# Minibinder edits at a thioesterase strand edge

The surface covered on this Actinomycetes thioesterase consisted of an exposed strand edge, a neighboring helix with aromatic and acidic side chains, and the loops around them. A 66-residue minibinder paired its first strand with that edge and laid its second strand and the following loop against the helix. All structures were predicted, and effects on binding were computed from their interfaces rather than measured.

Target sequence: MDAYGHVNNVVYLRYLEEARVDMLFVHAPTQGASRLAEGVVVAKHEIEYLKPLRFRPEPIRVETWVTRVENASFRLAYEVRDPDVVYARAASVMVPYDLVENRPRRLLPEERKVLETFLEAA

Starting binder: HRPSMEAYVIRMEFPDGSAVNYALFLSKDGTVPGIADPAWNGLSEANREQVRAEVRRLIRAFRARQ

A model of the two together, with the target as the first chain:
Amino acid sequence: MDAYGHVNNVVYLRYLEEARVDMLFVHAPTQGASRLAEGVVVAKHEIEYLKPLRFRPEPIRVETWVTRVENASFRLAYEVRDPDVVYARAASVMVPYDLVENRPRRLLPEERKVLETFLEAA
Amino acid sequence: HRPSMEAYVIRMEFPDGSAVNYALFLSKDGTVPGIADPAWNGLSEANREQVRAEVRRLIRAFRARQ
């Protein structure tokens, strides 16, 4: 946490992680792609801090969507925002991973279908 | 379609001069446990209970809006 009363980098990374878990665990199991939540790694994060976010009583929204689905990776975008203000934008490159063999793997057809339900062109 | 969640970023200050920052993440299908900063460990038990009560209030209000 930041000594000046604004959200720091660690909290933003937690927002991204929680938003990703929500999308993959909460939404994905009902659509048949449960393995992604257990076997995906982050290859890259990018974060733009557009406006300082201070601690406050009102909630903030964290939106998450898919911007690209490739054979062995997919890309996520995030916004941390109010209705009229974007505090941060982020992007992640995600790689499906075989934890037993400890290596990257291709997306399964069912996983691709789930990711495509969240797809919005960047 | 953009899934979204609400996050609260709470600062609570107490008369004894202590304070804590606490993050709470809420989604329509579940509640994710909050993250308190290390100042939590220095709070009196009475002050910790005030934090818990506020968290419960926020969860109830969120569920009422769903």

Each candidate was made from the incumbent, the best design up to that point, and compared with it. Edits always refer to binder positions.

## The strands and the helix face

The first candidate combined E6N/F25R. Binder Glu6, in the first strand, had touched target Pro59, while binder Phe25, in the second, had rested against target Arg14, Tyr15 and Glu18. The calculation disfavored the pair. The binder could no longer be placed reliably, so its contacts were unknown. Losing an aromatic ring and putting a positive charge near target Arg14 may both have hurt.

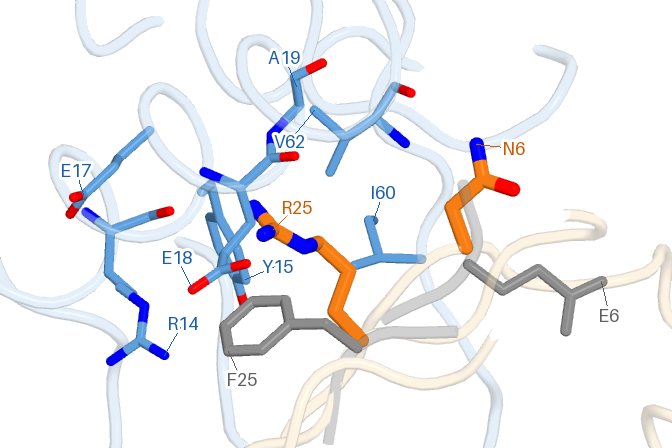
F25R/E6N laid onto the earlier pose near target Arg14, Tyr15 and Glu18, with old side chains gray, new ones orange and target residues blue. The close-ups each come from a single predicted structure, whose polar contacts are dashed; the text goes by what most predictions agree on, which may be fewer bonds.

F25K, on its own, replaced the same ring beside target Arg14, Tyr15 and Glu18. It ranked worse. Again no dependable complex was predicted, and this time position 25 alone was responsible. The patch probably suited a flat, nonpolar ring better than a flexible, charged chain.

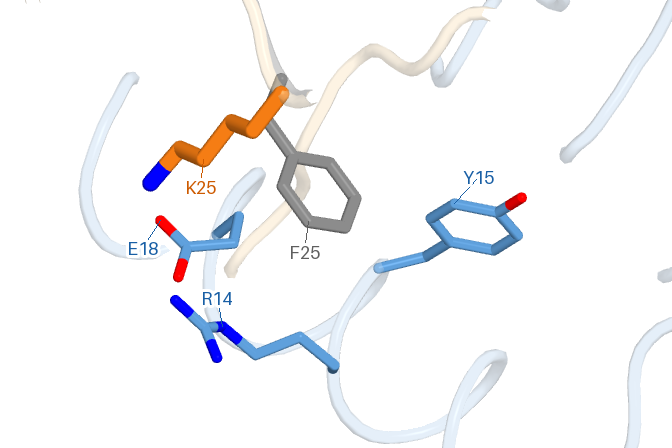
F25K laid onto the earlier pose, with target Arg14, Tyr15 and Glu18.

P15D/V32R changed two binder loop residues that had no consistent contact with the target. The ranking hardly moved. Binder Asp15 stayed out of contact, while Arg32 formed salt bridges with target Glu18 and Asp22, hydrogen-bonded to the Glu18 backbone and touched Val21. Binder Phe25 lost contact with target Arg14. Exposed salt bridges often barely repay the cost of shedding water, which may explain the tie.

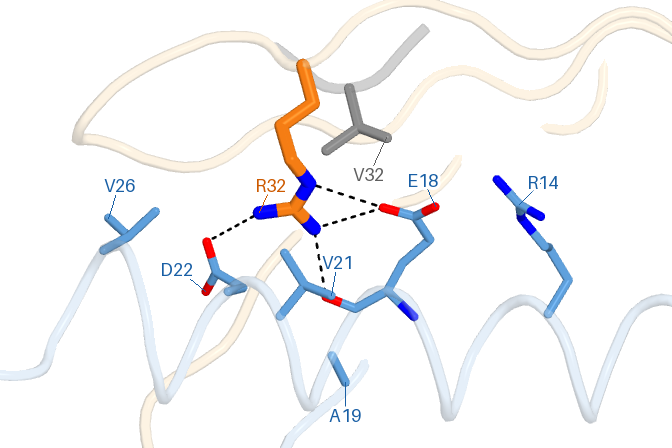
V32R beside target Glu18, Val21 and Asp22.

## Along the paired strand

P3H altered the start of the binder's first strand, where proline had sat against target Met23, His27 and Phe118 and paired its backbone with Thr64. This candidate was favored and became the incumbent. Binder His3 kept those contacts and added a hydrogen bond to target Asp22. Nearby, binder His1 gained a backbone hydrogen bond with target Thr117, and binder Asp29 a hydrogen bond to target His27. Histidine may have filled the site better, and its backbone adapts to a strand more readily than proline's.

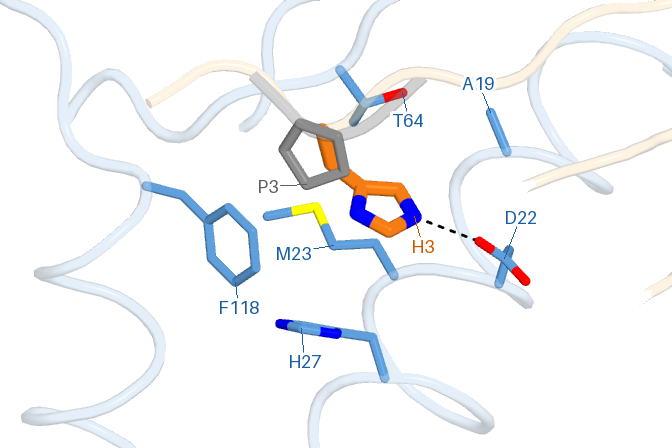
P3H among target Asp22, Met23, His27, Thr64 and Phe118.

In I10E/I35N, polar residues replaced binder Ile10, which had touched target Pro57, and Ile35 of the third strand, which had touched target Arg14. The result was level with the incumbent. Binder Glu10 only grazed target Arg56 and Pro57, while binder Asn35 stayed against target Arg14 and hydrogen-bonded to it. The backbone bond between binder Val9 and target Arg56 disappeared, so gains and losses may have canceled.

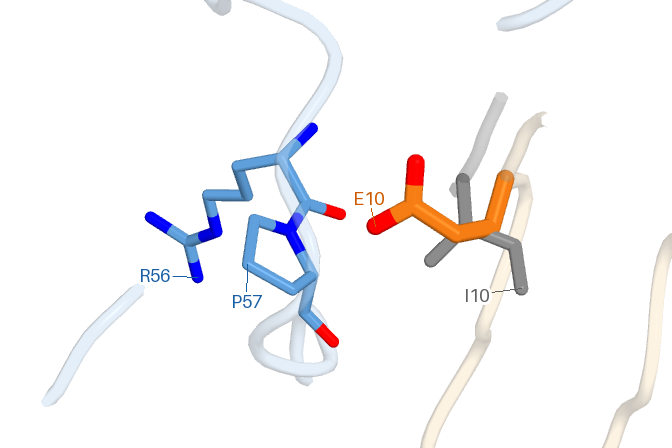
I10E next to target Arg56 and Pro57.

N21S shortened a second-strand residue that had leaned on target Phe55. The calculation showed no clear preference. Serine made no lasting contact with the target, which suggested that the asparagine had contributed little.

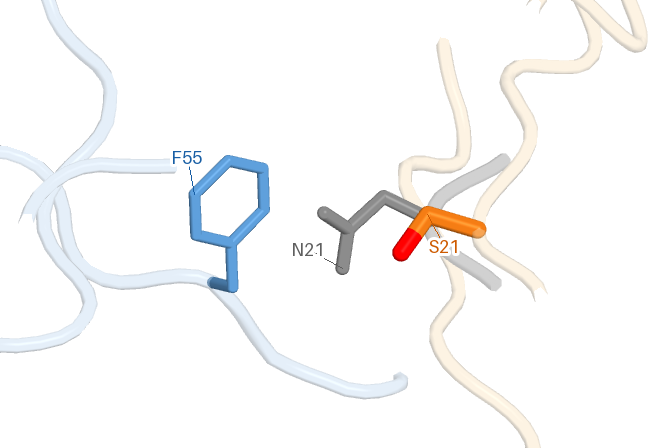
N21S near target Phe55.

H3F exchanged the binder histidine that had hydrogen-bonded to target Asp22 and lain against Met23, His27 and Phe118. It ranked about the same, and histidine was retained. Phenylalanine kept the packing and the backbone pairing with target Thr64 but gave up the side-chain hydrogen bond. An aromatic ring therefore seemed to matter more than that bond.

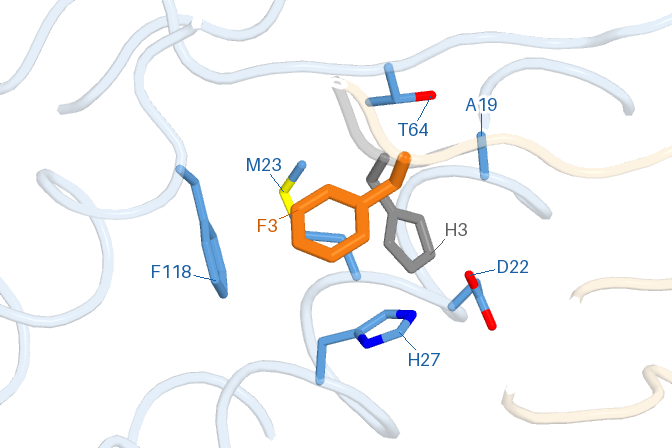
H3F with target Asp22, Met23, His27 and Phe118.

Y8L replaced a first-strand tyrosine lying over target Pro59. The edit was disfavored. Leucine still touched that proline, although binder Ser27, some way off, lost its hydrogen bond to target Asp22. Aromatic rings often stack well on proline, but the local contacts did not explain the result.

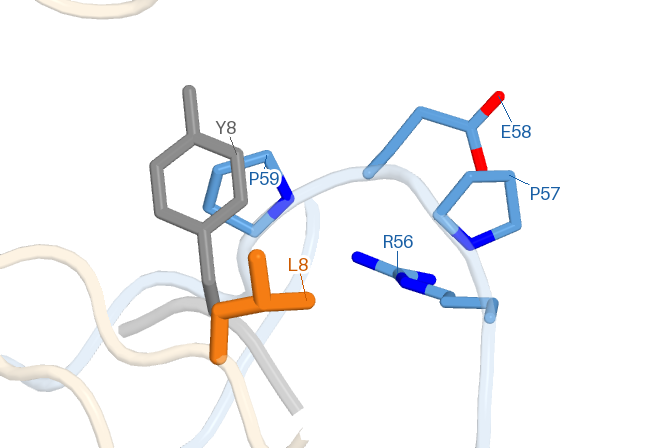
Y8L beside target Pro57, Glu58 and Pro59.

## The second strand and its loop

A23H/F25Y edited the second strand, where binder Ala23 had made no regular contact and Phe25 had lain against target Tyr15 and Glu18. The pair ranked better, and both edits were carried forward. Binder Tyr25 kept the same partners, and His23 had no stable contact in this model. Elsewhere, binder His3 gained packing with target Asp22 and binder Met5 with target Val62, while binder Val9 lost contacts with target Tyr15 and Arg56. These shifts offered no clear explanation, and neither edit could be credited alone.

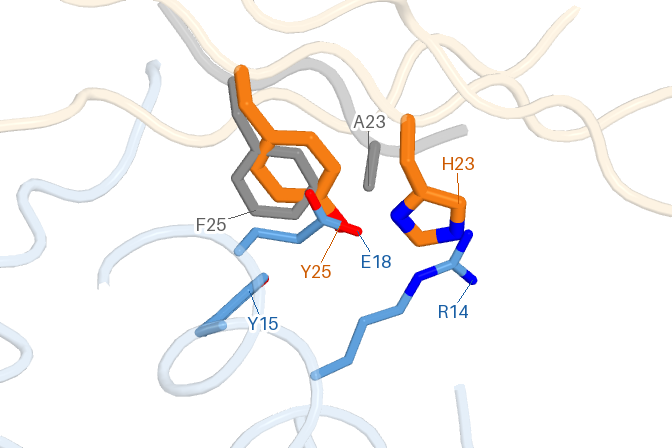
F25Y/A23H with target Arg14, Tyr15 and Glu18.

S27H enlarged a loop serine that had hydrogen-bonded to target Asp22. The calculation favored it, making it the incumbent. Binder His27 hydrogen-bonded to the side chain and backbone of target Glu18 and lay across Val21, Asp22 and Val26. Binder Val9 regained its backbone bond with target Arg56, though binder Asp29 let go of target His27. The ring probably helped by covering helix surface beyond serine's reach while still offering polar atoms.

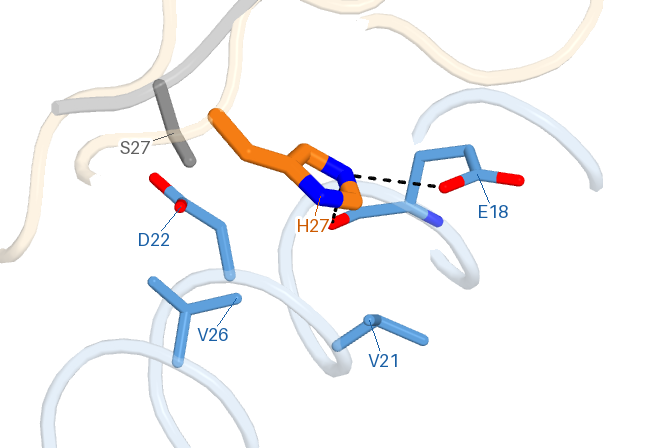
S27H, with the old binder laid onto the new pose, beside target Glu18, Val21, Asp22 and Val26.

Further along the loop, D29S/P33R replaced binder Asp29, which had touched target Val26, and binder Pro33, which had touched target Glu18. The candidate was neither favored nor disfavored. The backbone of binder Ser29 hydrogen-bonded to target Asp22, and binder Arg33 formed a salt bridge with target Glu18. A salt bridge between binder Glu6 and target Arg61 was lost, perhaps offsetting these gains.

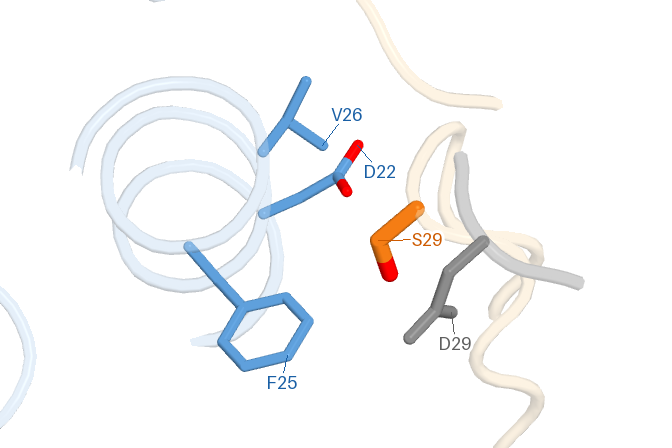
D29S near target Asp22, Phe25 and Val26.

## Side chains facing the helix

H3A/L26Y removed the binder ring lodged among target Asp22, Met23, His27 and Phe118, and replaced a second-strand leucine that had only brushed target Asp22. It ranked worse than the incumbent. Binder Ala3 kept its backbone pairing and its contact with target Met23 and Phe118 but lost target Asp22 and His27. Binder Tyr26 found no consistent partner. An underfilled site at position 3 was the likelier cause, though the edits were not separated.

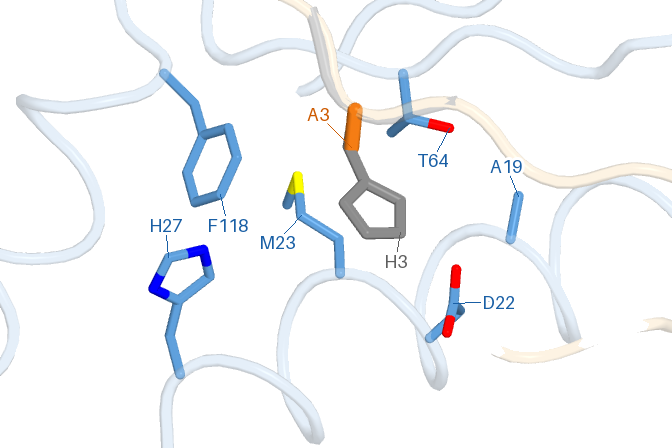
H3A among target Asp22, Met23, His27 and Phe118.

H23Y changed a binder histidine that by now touched target Val7 and Val11 and hydrogen-bonded to Tyr15. The ranking was essentially unchanged. Tyrosine lay against target Val11 and Phe55 without that hydrogen bond, so the site appeared to accept either ring.

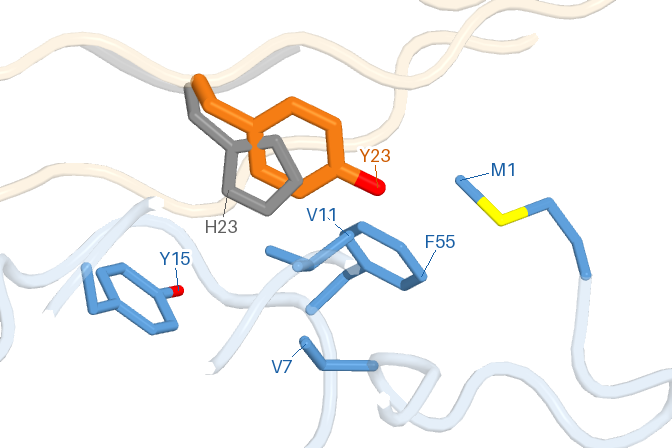
H23Y with target Val7, Val11, Tyr15 and Phe55.

M5W/H27K changed binder Met5, which had nestled among target Glu18, Ala19, Asp22 and Val62, and binder His27, which had spanned the target helix from Glu18 to Val26. The calculation strongly disfavored this candidate. No reliable binding arrangement emerged. Tryptophan may have been too bulky for the space between helix and strand, and lysine may have been a poor substitute for the histidine ring, but their shares were unknown.

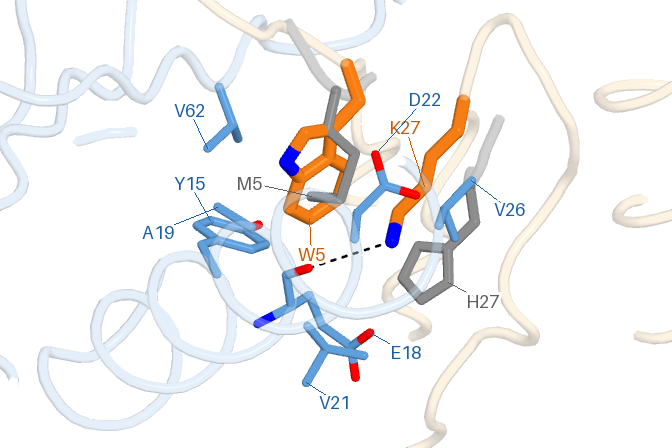
M5W/H27K with target Glu18, Ala19, Val21, Asp22, Val26 and Val62.

H3N/H23I replaced two binder histidines, the first beside target Asp22, Met23, His27 and Phe118, the second beside target Val7, Val11 and Tyr15. Together the edits ranked worse. Binder Asn3 preserved the hydrogen bond to target Asp22 but no longer reached target His27. Binder Ile23 touched target Val11 and Tyr15 without a hydrogen bond. Either lost ring could have mattered, and keeping the bond to target Asp22 was evidently not enough.

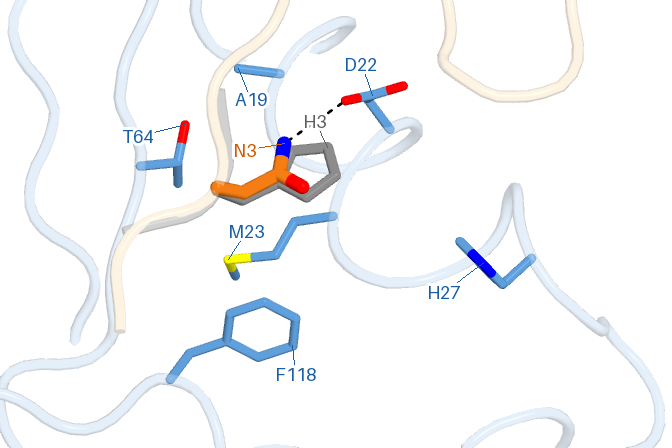
H3N beside target Asp22, Met23, His27 and Phe118.

H3Q/I10D put glutamine in the same site by target Met23 and Phe118, and replaced binder Ile10, which had skimmed target Phe55, Arg56 and Pro57. This pair was disfavored. Binder Gln3 lost contact with target Asp22 and His27, while binder Asp10 rested against target Arg56. The result fitted a preference for an aromatic ring at position 3, although alanine, asparagine and glutamine had each been tried only alongside another edit.

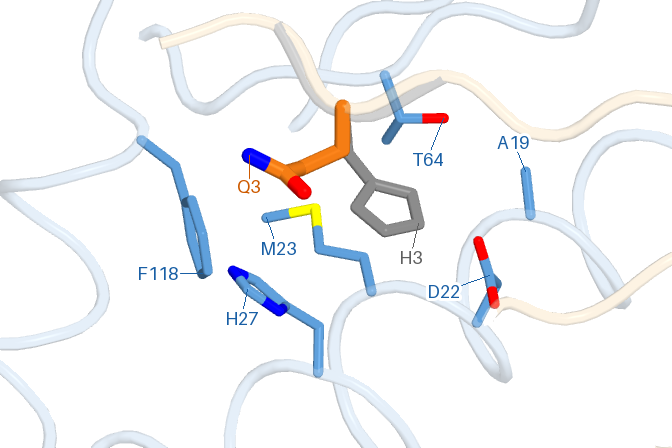
H3Q with target Asp22, Met23, His27 and Phe118.

## Around target Tyr15 and Phe55

V9A/Y25F trimmed binder Val9, which had touched target Phe55 and Ile60 and paired its backbone with Arg56, and removed the hydroxyl from binder Tyr25, which had lain against target Arg14, Tyr15 and Glu18. The candidate ranked far better and became the incumbent. Binder Ala9 lost only the contact with target Ile60, and binder Phe25 kept the tyrosine's partners. Binder Tyr8 gained packing with target Pro57, and binder His23 with target Tyr15 and Phe55. A smaller residue at position 9 may have let its neighbors settle closer, but the hydroxyl's removal could also have contributed.

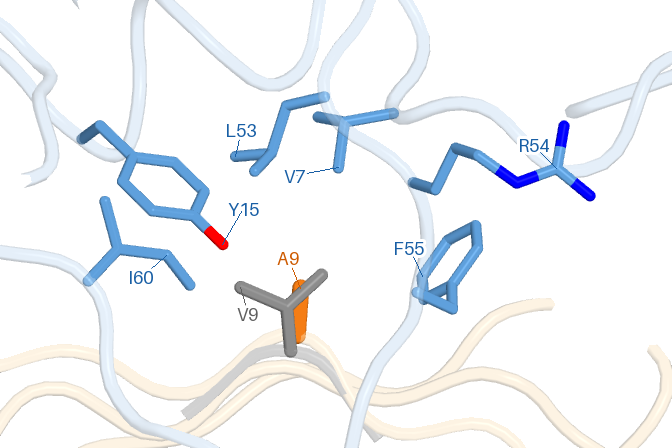
V9A near target Val7, Tyr15, Phe55 and Ile60.

## The whole interface

That last candidate was the best overall and ranked far better than the start, with a confidently predicted interface. It carried P3H/V9A/A23H/S27H, position 25 having returned to phenylalanine.

Final binder: HRHSMEAYAIRMEFPDGSAVNYHLFLHKDGTVPGIADPAWNGLSEANREQVRAEVRRLIRAFRARQ

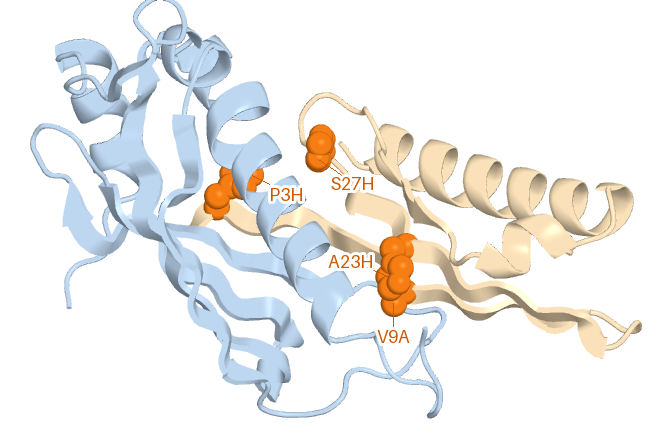
The final complex, with the target pale blue, the binder pale orange and side chains that differ from the start as orange spheres.

The predictions favored a binder whose first strand paired with the target backbone, joining binder positions 3, 5, 7 and 9 to target Thr64, Val62, Ile60 and Arg56. On that strand they preferred histidine or phenylalanine at position 3, against target Met23, His27 and Phe118, and tyrosine over leucine at position 8, against target Pro59. The best design also had a flexible methionine at position 5 and a small alanine at position 9, though neither position was varied alone. Binder Arg2, never edited, supplied salt bridges to target Glu63, Glu79 and Glu120.

Along the helix, the calculation favored rings: an aromatic at binder position 25 against target Arg14, Tyr15 and Glu18, and histidine at binder position 27 to combine packing with hydrogen bonds. Histidine and tyrosine served about equally at position 23. Extra salt bridges from the binder loop brought no predicted gain in binding. The changes to avoid were a positive chain at position 25, leucine at position 8 and, less certainly because they came in paired edits, tryptophan at position 5 or a non-aromatic replacement for the histidine at position 3.